# Changing a minibinder against a transglycosylase SLT domain protein

The target is a transglycosylase SLT domain-containing protein from Rhodospirillales.

Target sequence: MKRPTRRAFLTTGLAAVLLATTVGTADARLSPRTSDRAAVINMIRQEARNMGVSVPLALAVAHAESYFNPKAESHKGARGVMQIMPATSRSEYGIHPDLLWDARINIRLGLHFLRRLLSRYQGRVDLALSYYNGGSRVGDLPNARVITATRKYVRKVLRLRREYRAKMYTGELPRWNPSRRRSF

Starting binder: MLLEKFVNKEMKAFAKGELSKEVAEKFVDYFKKHPDPKYLKQLKTYLDLFNGKDDDKSFEEIKKKL

This is the structural model for those sequences.
């Protein structure tokens, strides 16, 4: 009937963990242990350079939106690292929202959308960020305005962009630090 | 097949690491079978997404083949 010794002793999950550790050890053998967040940050750096979006801005947006979490979902249903609304995915890209859970697809869509907004607003980052967070009520140049409800978001992203730019100038990575883990 | 269905099929394959040939070649094949000039803006968008870059050069090369 019940075989607790065989299940507990030979859990396939335990063997799968060992195999995953062995495969992950190939990456871990070459580098310090990396969180899922560090991997997402490196993906954003690569994708932003390729897409032609400044790396500090891309990191700042992803930080503000999800803190680099590919599984994040907002109360309103925004999904993934770049917090893309299902409606945006469907209407702007014709992309099925289930694909927004893939971190690379999510980051590419978010960065492409951000680049489109930057172009639309002629490099006015404040207007592009206001639209990114608050939608089309920003309006069109020359009368476009930062949406009042998005002002805190815009200030946060611009502050984070300055911080990430400074870290890239000094060669520091975004905060992922054994000292912090040691505090816990 | 609708352009969106084609794109979503290829994006699912991309997410799985299963793309078997260059995406640009697949788009040429699709547009030769479904010639509709209203999709040129969408073509640029999808090339950028699949290549992960702003790719005017590939877009112009594909336009020449259509």
């Amino acid at each position: 009937m019940k075989r607790p010794t065989r299940r507990a002793f030979l859990t396939t999950g335990l063997a799968a963990v060992l195999l995953a550790t062995t495969v992950g050890t190939a990456d871990a053998r070459l580098s310090p242990r990396t969180s899922d967040r560090a991997a997402v940050i490196n993906m954003i750096r690569q994708e932003a350079r390729n897409m032609g979006v400044s790396v500090p801005l891309a990191l700042a947006v992803a930080h503000a939106e999800s803190y680099f979490n590919p599984k994040a979902e907002s109360h309103k249903g925004a999904r993934g690292v770049m917090q893309i609304m299902p409606a945006t995915s469907r209407s702007e890209y014709g992309i099925h929202p289930d694909l927004l859970w893939d971190a690379r697809i999510n980051i590419r869509l978010g960065l492409h959308f951000l680049r489109r907004l930057l172009s639309r607003y002629q490099g006015r980052v404040d207007l592009a960020l206001s639209y990114y967070n608050g939608g089309s009520r920003v309006g069109d140049l020359p009368n476009a305005r930062v949406i009042t409800a998005t002002r805190k978001y815009v200030r946060k992203v611009l502050r984070l962009r300055r911080e990430y730019r400074a870290k890239m100038y000094t060669g520091e990575l975004p905060r992922w630090n054994p000292s912090r883990r040691r505090s816990f | 097949m609708l352009l969106e269905k084609f794109v979503n099929k290829e994006m699912k394959a991309f997410a799985k690491g299963e793309l078997s040939k260059e995406v640009a070649e697949k788009f040429v094949d699709y547009f030769k079978k479904h010639p509709d000039p209203k999709y040129l803006k969408q073509l640029k968008t999808y090339l950028d997404l699949f290549n992960g870059k702003d790719d005017d050069k590939s877009f112009e090369e594909i336009k020449k083949k259509l």

All structures and binding outcomes here are computed predictions, not measurements.

## Round 1: A15->G/Y46->R/N51->Q

In the starting binder, A15 rests against target D102, Y46 meets target Y93 and hydrogen-bonds to its backbone, and N51 grazes target R108. Does A15->G/Y46->R/N51->Q improve the fit at the interface?

Result: No, predicted binding worsens sharply, and no reliable complex emerges. Losing the aromatic ring in helix 3 or loosening helix 1 with glycine could each be responsible.

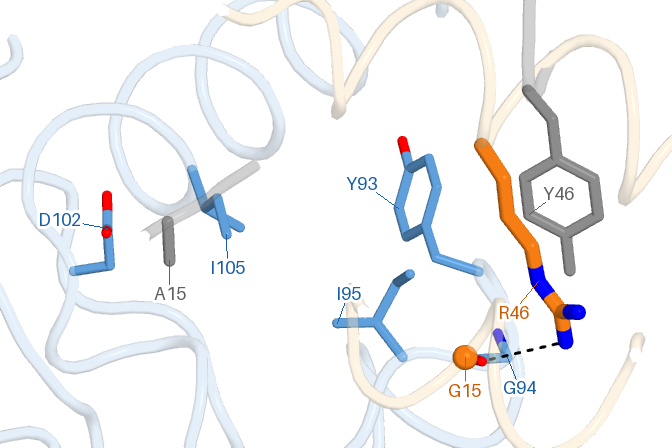
Y46->R and A15->G near target Y93, G94, I95, D102 and I105, with old side chains gray, new ones orange and target residues blue. Dashes in these pictures mark polar contacts in a single prediction; some don't hold up in repeat predictions, and the text doesn't count them.

## Round 2: V7->T

Binder V7, in helix 1, only brushes target I95. Does the V7->T variant bind less well than the running best?

Result: Yes, it is predicted to bind far less well, and its placement is uncertain. Threonine is close to valine in size, so its polar hydroxyl may be the problem.

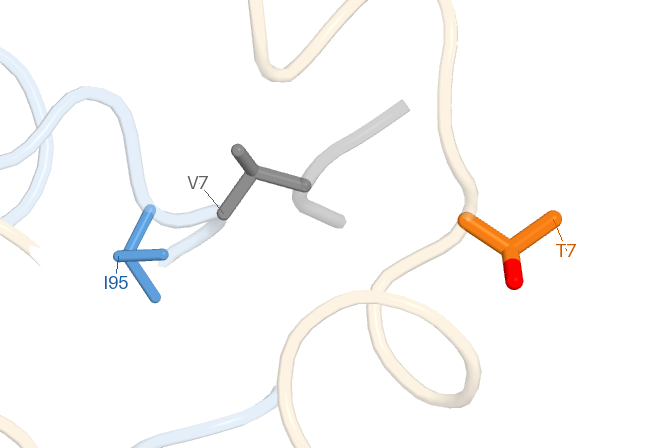
V7->T overlaid on the earlier pose, beside target I95.

## Round 3: G52->P

Binder loop residue G52 lightly touches target E47, N50, M51 and R108. Does G52->P reduce how well the binder holds on?

Result: Yes, the predicted hold is greatly reduced, with no dependable docking. Proline's ring restricts the backbone and may force an unsuitable loop shape.

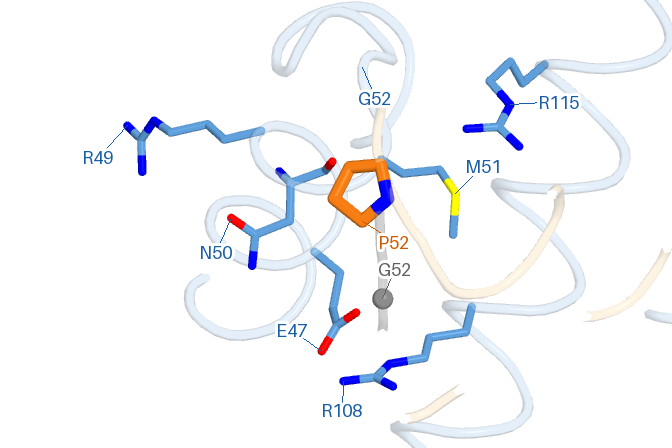
G52->P overlaid on the earlier pose, near target E47, N50, M51 and R108.

## Round 4: V7->F

Binder V7, with its marginal contact to target I95, now becomes aromatic. Does V7->F weaken or strengthen binding?

Result: It greatly weakens predicted binding and leaves the binder's position unresolved. Since threonine also fares badly, this site may need a side chain that is both compact and nonpolar.

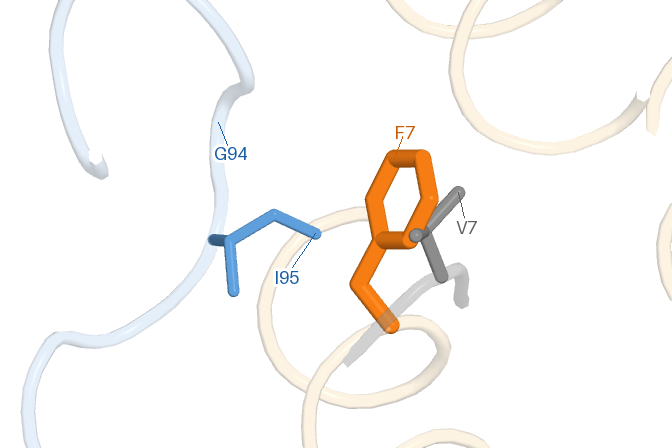
V7->F beside target G94 and I95.

## Round 5: Y46->R/N51->D/G52->D

Binder Y46 engages target Y93, while the binder's N51 and G52 skim the surface around target R108. Does Y46->R/N51->D/G52->D improve complementarity?

Result: No, modelled binding is far worse, with no trustworthy arrangement of the pair. Aspartates could in principle attract target R108, but any such benefit appears outweighed, perhaps by the lost tyrosine or an altered loop.

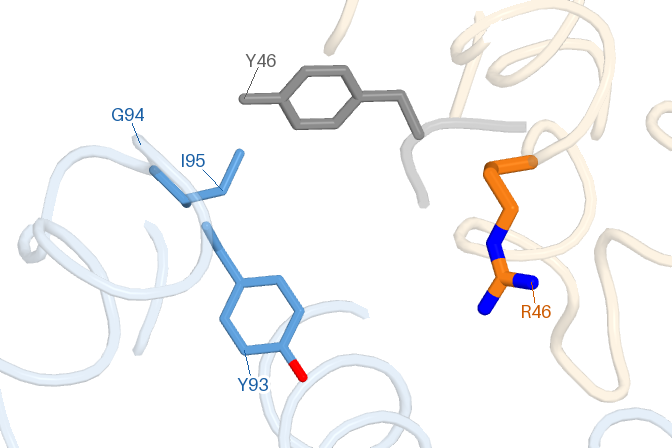
Y46->R overlaid on the earlier pose, near target Y93, G94 and I95.

## Round 6: A15->H/T45->H/D54->N

Binder A15 touches target D102, T45 in helix 3 lies against target Y93 and H112, and loop residue D54 forms a salt bridge with target R115. Does the A15->H/T45->H/D54->N variant bind less well than the running best?

Result: Yes, far less well in the prediction, which cannot place it reliably. The histidines may crowd sites occupied by smaller residues, and asparagine lacks the charge for the salt bridge. These effects cannot be separated.

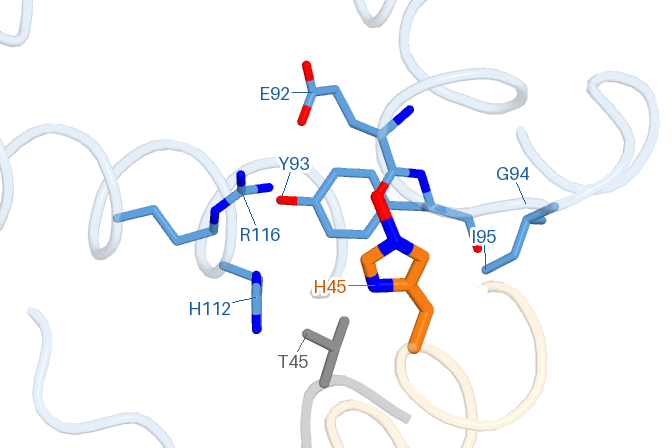
T45->H among target E92, Y93, H112 and R116.

## Round 7: E4->Q/M11->S/K12->L

Along binder helix 1, E4, M11 and K12 contact target G94, I105 and L99, respectively. Does E4->Q/M11->S/K12->L loosen the binder's hold?

Result: Yes, the computed hold is much weaker, and no clear binding mode remains. Small, polar serine probably cannot cover target I105 as methionine does, though the other changes may contribute.

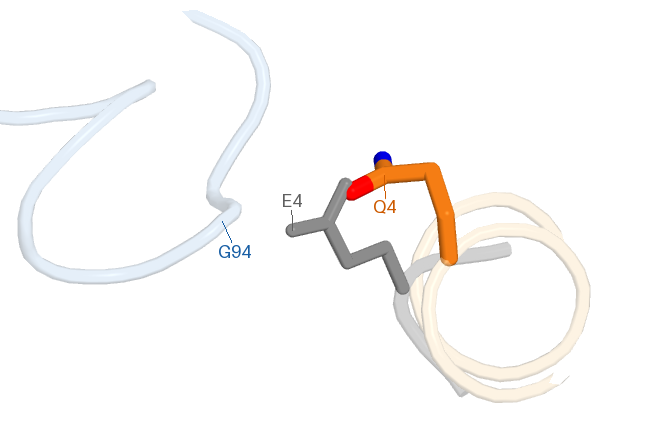
E4->Q beside target G94.

## Round 8: V7->P

Proline replaces binder V7, which sits just within reach of target I95. Does V7->P weaken or strengthen binding?

Result: It weakens predicted binding severely, without a credible complex. Proline lacks the backbone NH that a helix uses for hydrogen bonding, so it probably disrupts helix 1 as well as removing valine's fit.

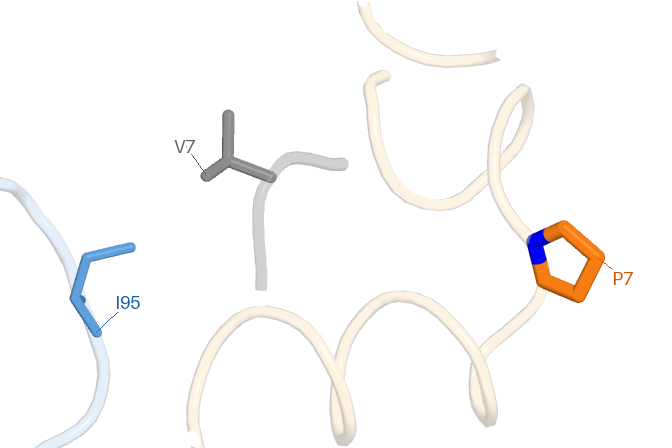
V7->P overlaid on the earlier pose, beside target I95.

## Round 9: E4->R/Y46->V/G52->S

Binder E4 meets target G94, Y46 bonds to the backbone of target Y93, and G52 makes only glancing contacts. Does E4->R/Y46->V/G52->S make the surfaces match better?

Result: No, predicted binding worsens greatly, and the docking is uncertain. Valine offers neither tyrosine's reach nor its hydroxyl, a plausible cause that this combination does not isolate.

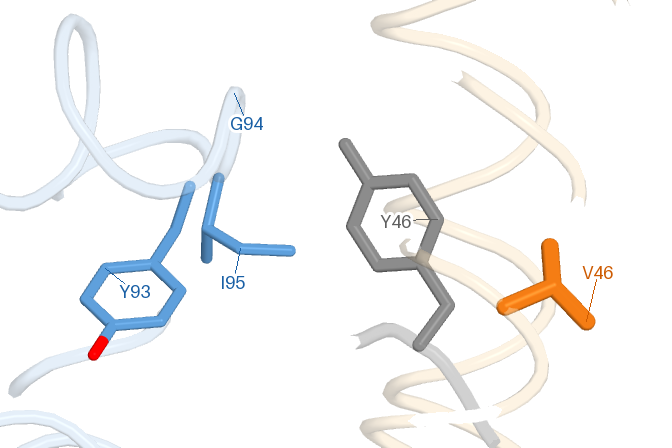
Y46->V overlaid on the earlier pose, near target Y93, G94 and I95.

## Round 10: S58->E

Binder S58, in helix 4, has no consistent contact with the target. Does the S58->E variant bind less well than the running best, which is still the starting design?

Result: No, it is predicted to bind far better, and S58->E is carried forward.

E58 makes no lasting target contact either, but the binder shifts. Its A15 gains contact with target I105, its E18 backbone hydrogen-bonds to target R104, and its S20 hydrogen-bonds to target R108. Binder K44 no longer sits near the similarly positive target R115. Binder E4 loses target G94, and the F50 backbone loses its bond to target R108.

The benefit seems indirect. Glutamate favors helices more than serine does and may steady helix 4, but the contacts do not reveal why the binder moves.

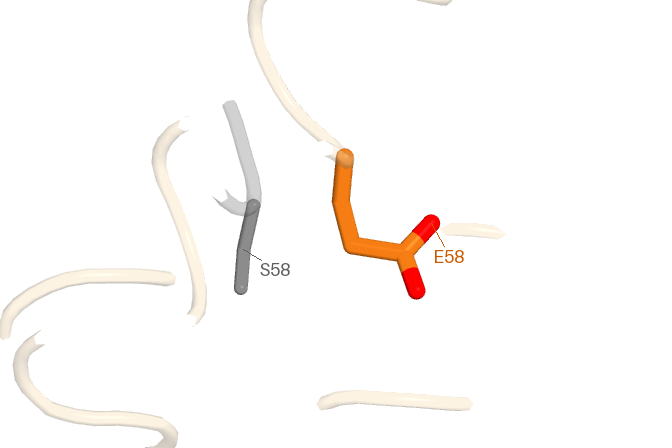
S58->E with the old binder overlaid on the new pose, and no target residue near enough to draw.

## Round 11: M11->F/A15->W/L49->I

Binder M11 now touches target I95 and I105, and A15 touches target D102 and I105. Binder L49, in helix 3, nestles among target Y93, R108, L109 and H112, its backbone bonding to R108. Does M11->F/A15->W/L49->I reduce the binder's hold?

Result: Yes, the expected hold drops steeply, and the binder has no settled position. All the replacements are hydrophobic, so shape is the likelier problem: the rings may be too bulky, and isoleucine branches closer to the backbone than leucine.

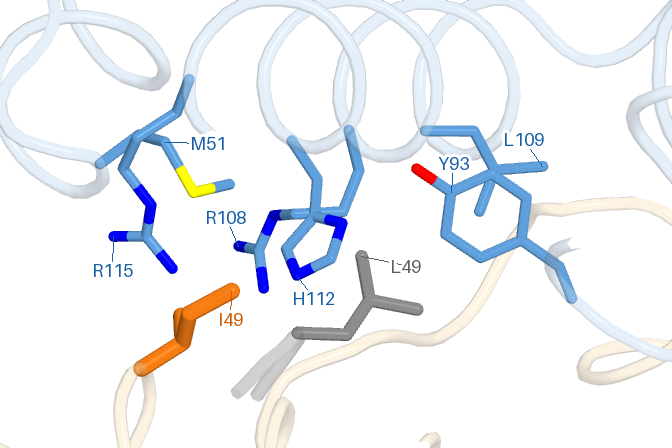
L49->I overlaid on the earlier pose, among target Y93, R108, L109 and H112.

## Round 12: K16->E

Binder K16, in helix 1, has no regular partner on the target. Does K16->E weaken or strengthen binding?

Result: It greatly weakens modelled binding, leaving no convincing complex. No lost contact explains this, although the new negative charge might repel nearby target D102.

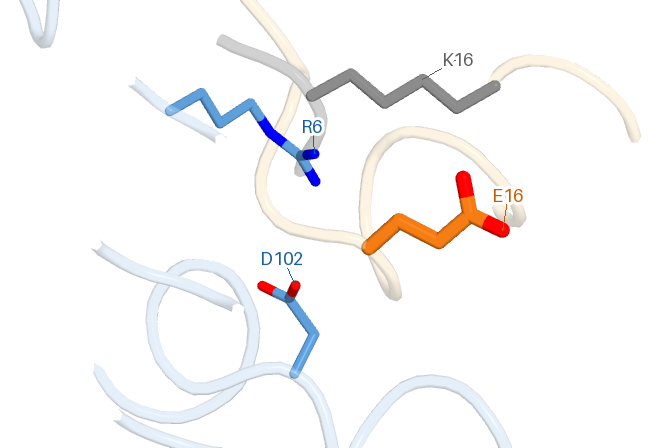
K16->E overlaid on the earlier pose, with target R6 and D102.

## Round 13: Y46->R

Binder Y46 still leans on target Y93 and hydrogen-bonds to its backbone. Does Y46->R alone improve complementarity?

Result: No, predicted binding is far worse, and the placement is unreliable. This change is therefore damaging by itself. Flexible, charged arginine probably cannot reproduce the way tyrosine's rigid ring fills space and positions its hydroxyl.

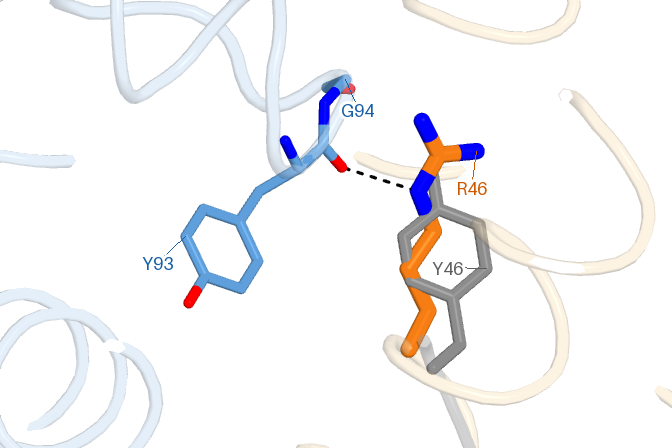
Y46->R beside target Y93 and G94.

## Round 14: E4->D/F14->Y/Y46->R

Binder E4 now lacks a stable target contact, while Y46 engages target Y93. Binder F14, in helix 1, lies against target R104, I105 and R108, its backbone bonding to R104. Does the E4->D/F14->Y/Y46->R variant bind less well than the running best?

Result: Yes, it is computed to bind far less well, with no well-defined docking. Y46->R could account for that alone, so little can be inferred about the other changes.

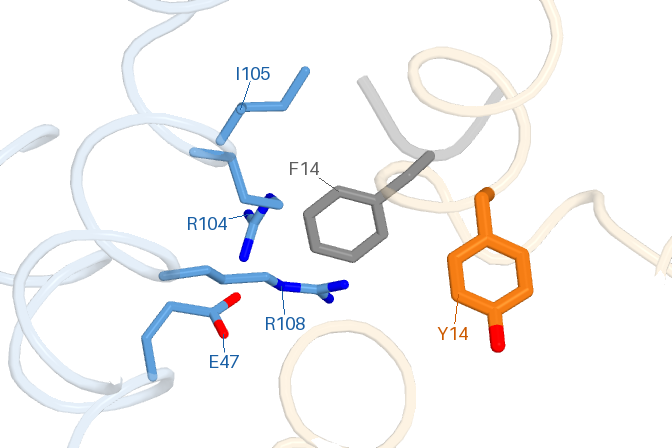
F14->Y among target E47, R104, I105 and R108.

## Round 15: N8->S/G52->F/K53->Y

Binder N8, in helix 1, rests on target L99, while loop residues G52 and K53 have no persistent target contacts. Does N8->S/G52->F/K53->Y reduce how well the binder holds on?

Result: No, the predicted hold becomes firmer, and all three changes join the running best. The binder shifts, with S8 just brushing target H96 and L99, and neither new ring steadily touching the target. The rings may reshape the loop, but the contacts do not explain the gain, and no single change can be credited.

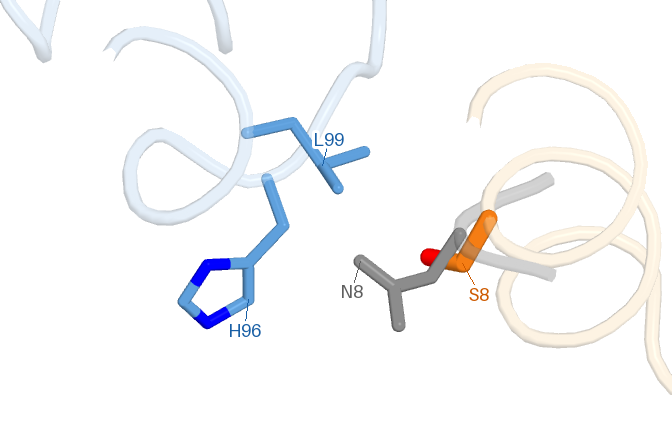
N8->S near target H96 and L99.

## Round 16: F14->Y

Binder F14 keeps its place against target R104, I105 and R108. Does F14->Y alone weaken or strengthen binding?

Result: It sharply weakens predicted binding, and no secure placement is found. Tyrosine adds only a hydroxyl, which suggests that the space between the target's isoleucine and arginines cannot accommodate the extra length or polarity.

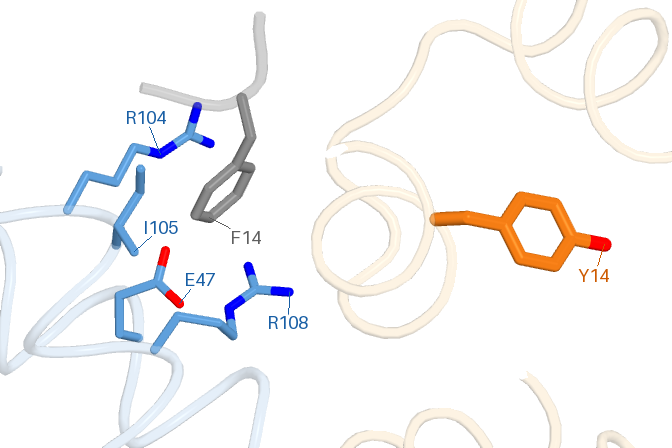
F14->Y overlaid on the earlier pose, among target E47, R104, I105 and R108.

## Round 17: N51->S

Binder loop residue N51 now hydrogen-bonds to the backbone of target N50. Does N51->S improve the fit?

Result: No, predicted binding worsens greatly. The binder moves, and S51 hydrogen-bonds to target R181 instead. Binder E4 gains contact with target I95 and H96, and S8 bonds to the backbone of target H96. However, binder F14 loses its contacts with target R104 and I105, including its backbone bond. Serine may be too short to keep the original loop bond, and the new contacts apparently cannot make up for those lost.

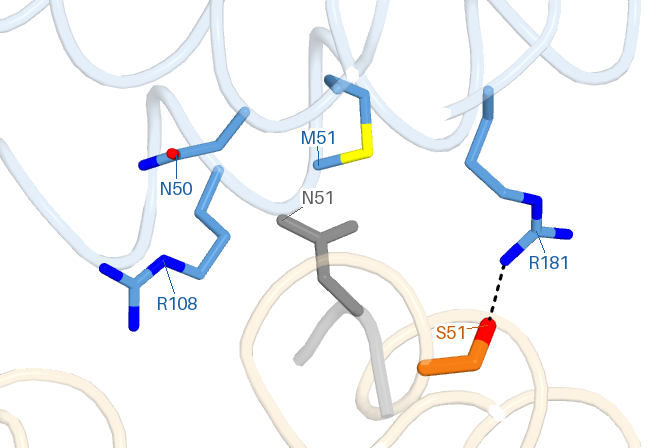
N51->S with target N50, M51, R108 and R181.

## Which design comes out best?

The best design carries N8->S/G52->F/K53->Y/S58->E. It is predicted to bind far better than the start, and its interface is modelled with confidence.

Final binder: MLLEKFVSKEMKAFAKGELSKEVAEKFVDYFKKHPDPKYLKQLKTYLDLFNFYDDDKEFEEIKKKL

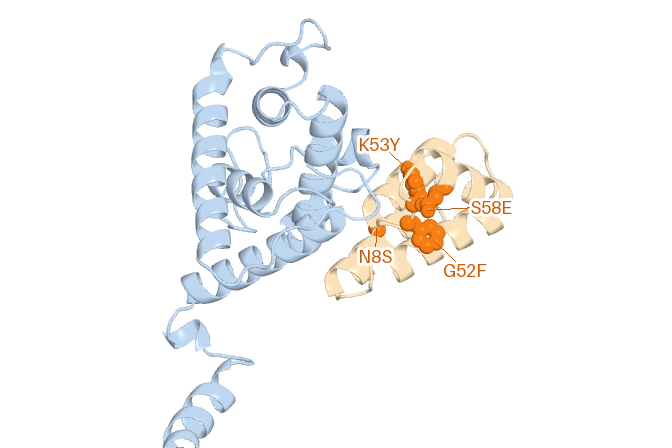
The final complex, with the target pale blue, the binder pale orange and side chains that differ from the start as orange spheres.

## What does this target want from a binder?

The predictions favor closely fitted nonpolar side chains on binder helix 1: flexible M11 against target I95, L99 and I105, the plain ring of F14 against target R104, I105 and R108, and small A15 beside target D102 and I105. The long side chain of binder K12 also covers target L99.

On helix 3, they favor tyrosine at 46, bonding to the backbone of target Y93, and leucine at 49, against target R108, L109 and H112. Hydrogen bonds complete the modelled interface: binder S20 to target R108, T45 to target R116, D48 to target H112, N51 to the backbone of target N50, and the E18 backbone to target R104. Away from these contacts, they favor keeping binder E58 and, as a set, S8, F52 and Y53.

The clearest changes to avoid are F14->Y, Y46->R, N51->S, K16->E, G52->P, and threonine, phenylalanine or proline in place of V7, each predicted to be very costly alone. Other losing changes appear only in combinations, so their individual effects are unknown. Even positions with little or no target contact can move predicted binding a long way in either direction.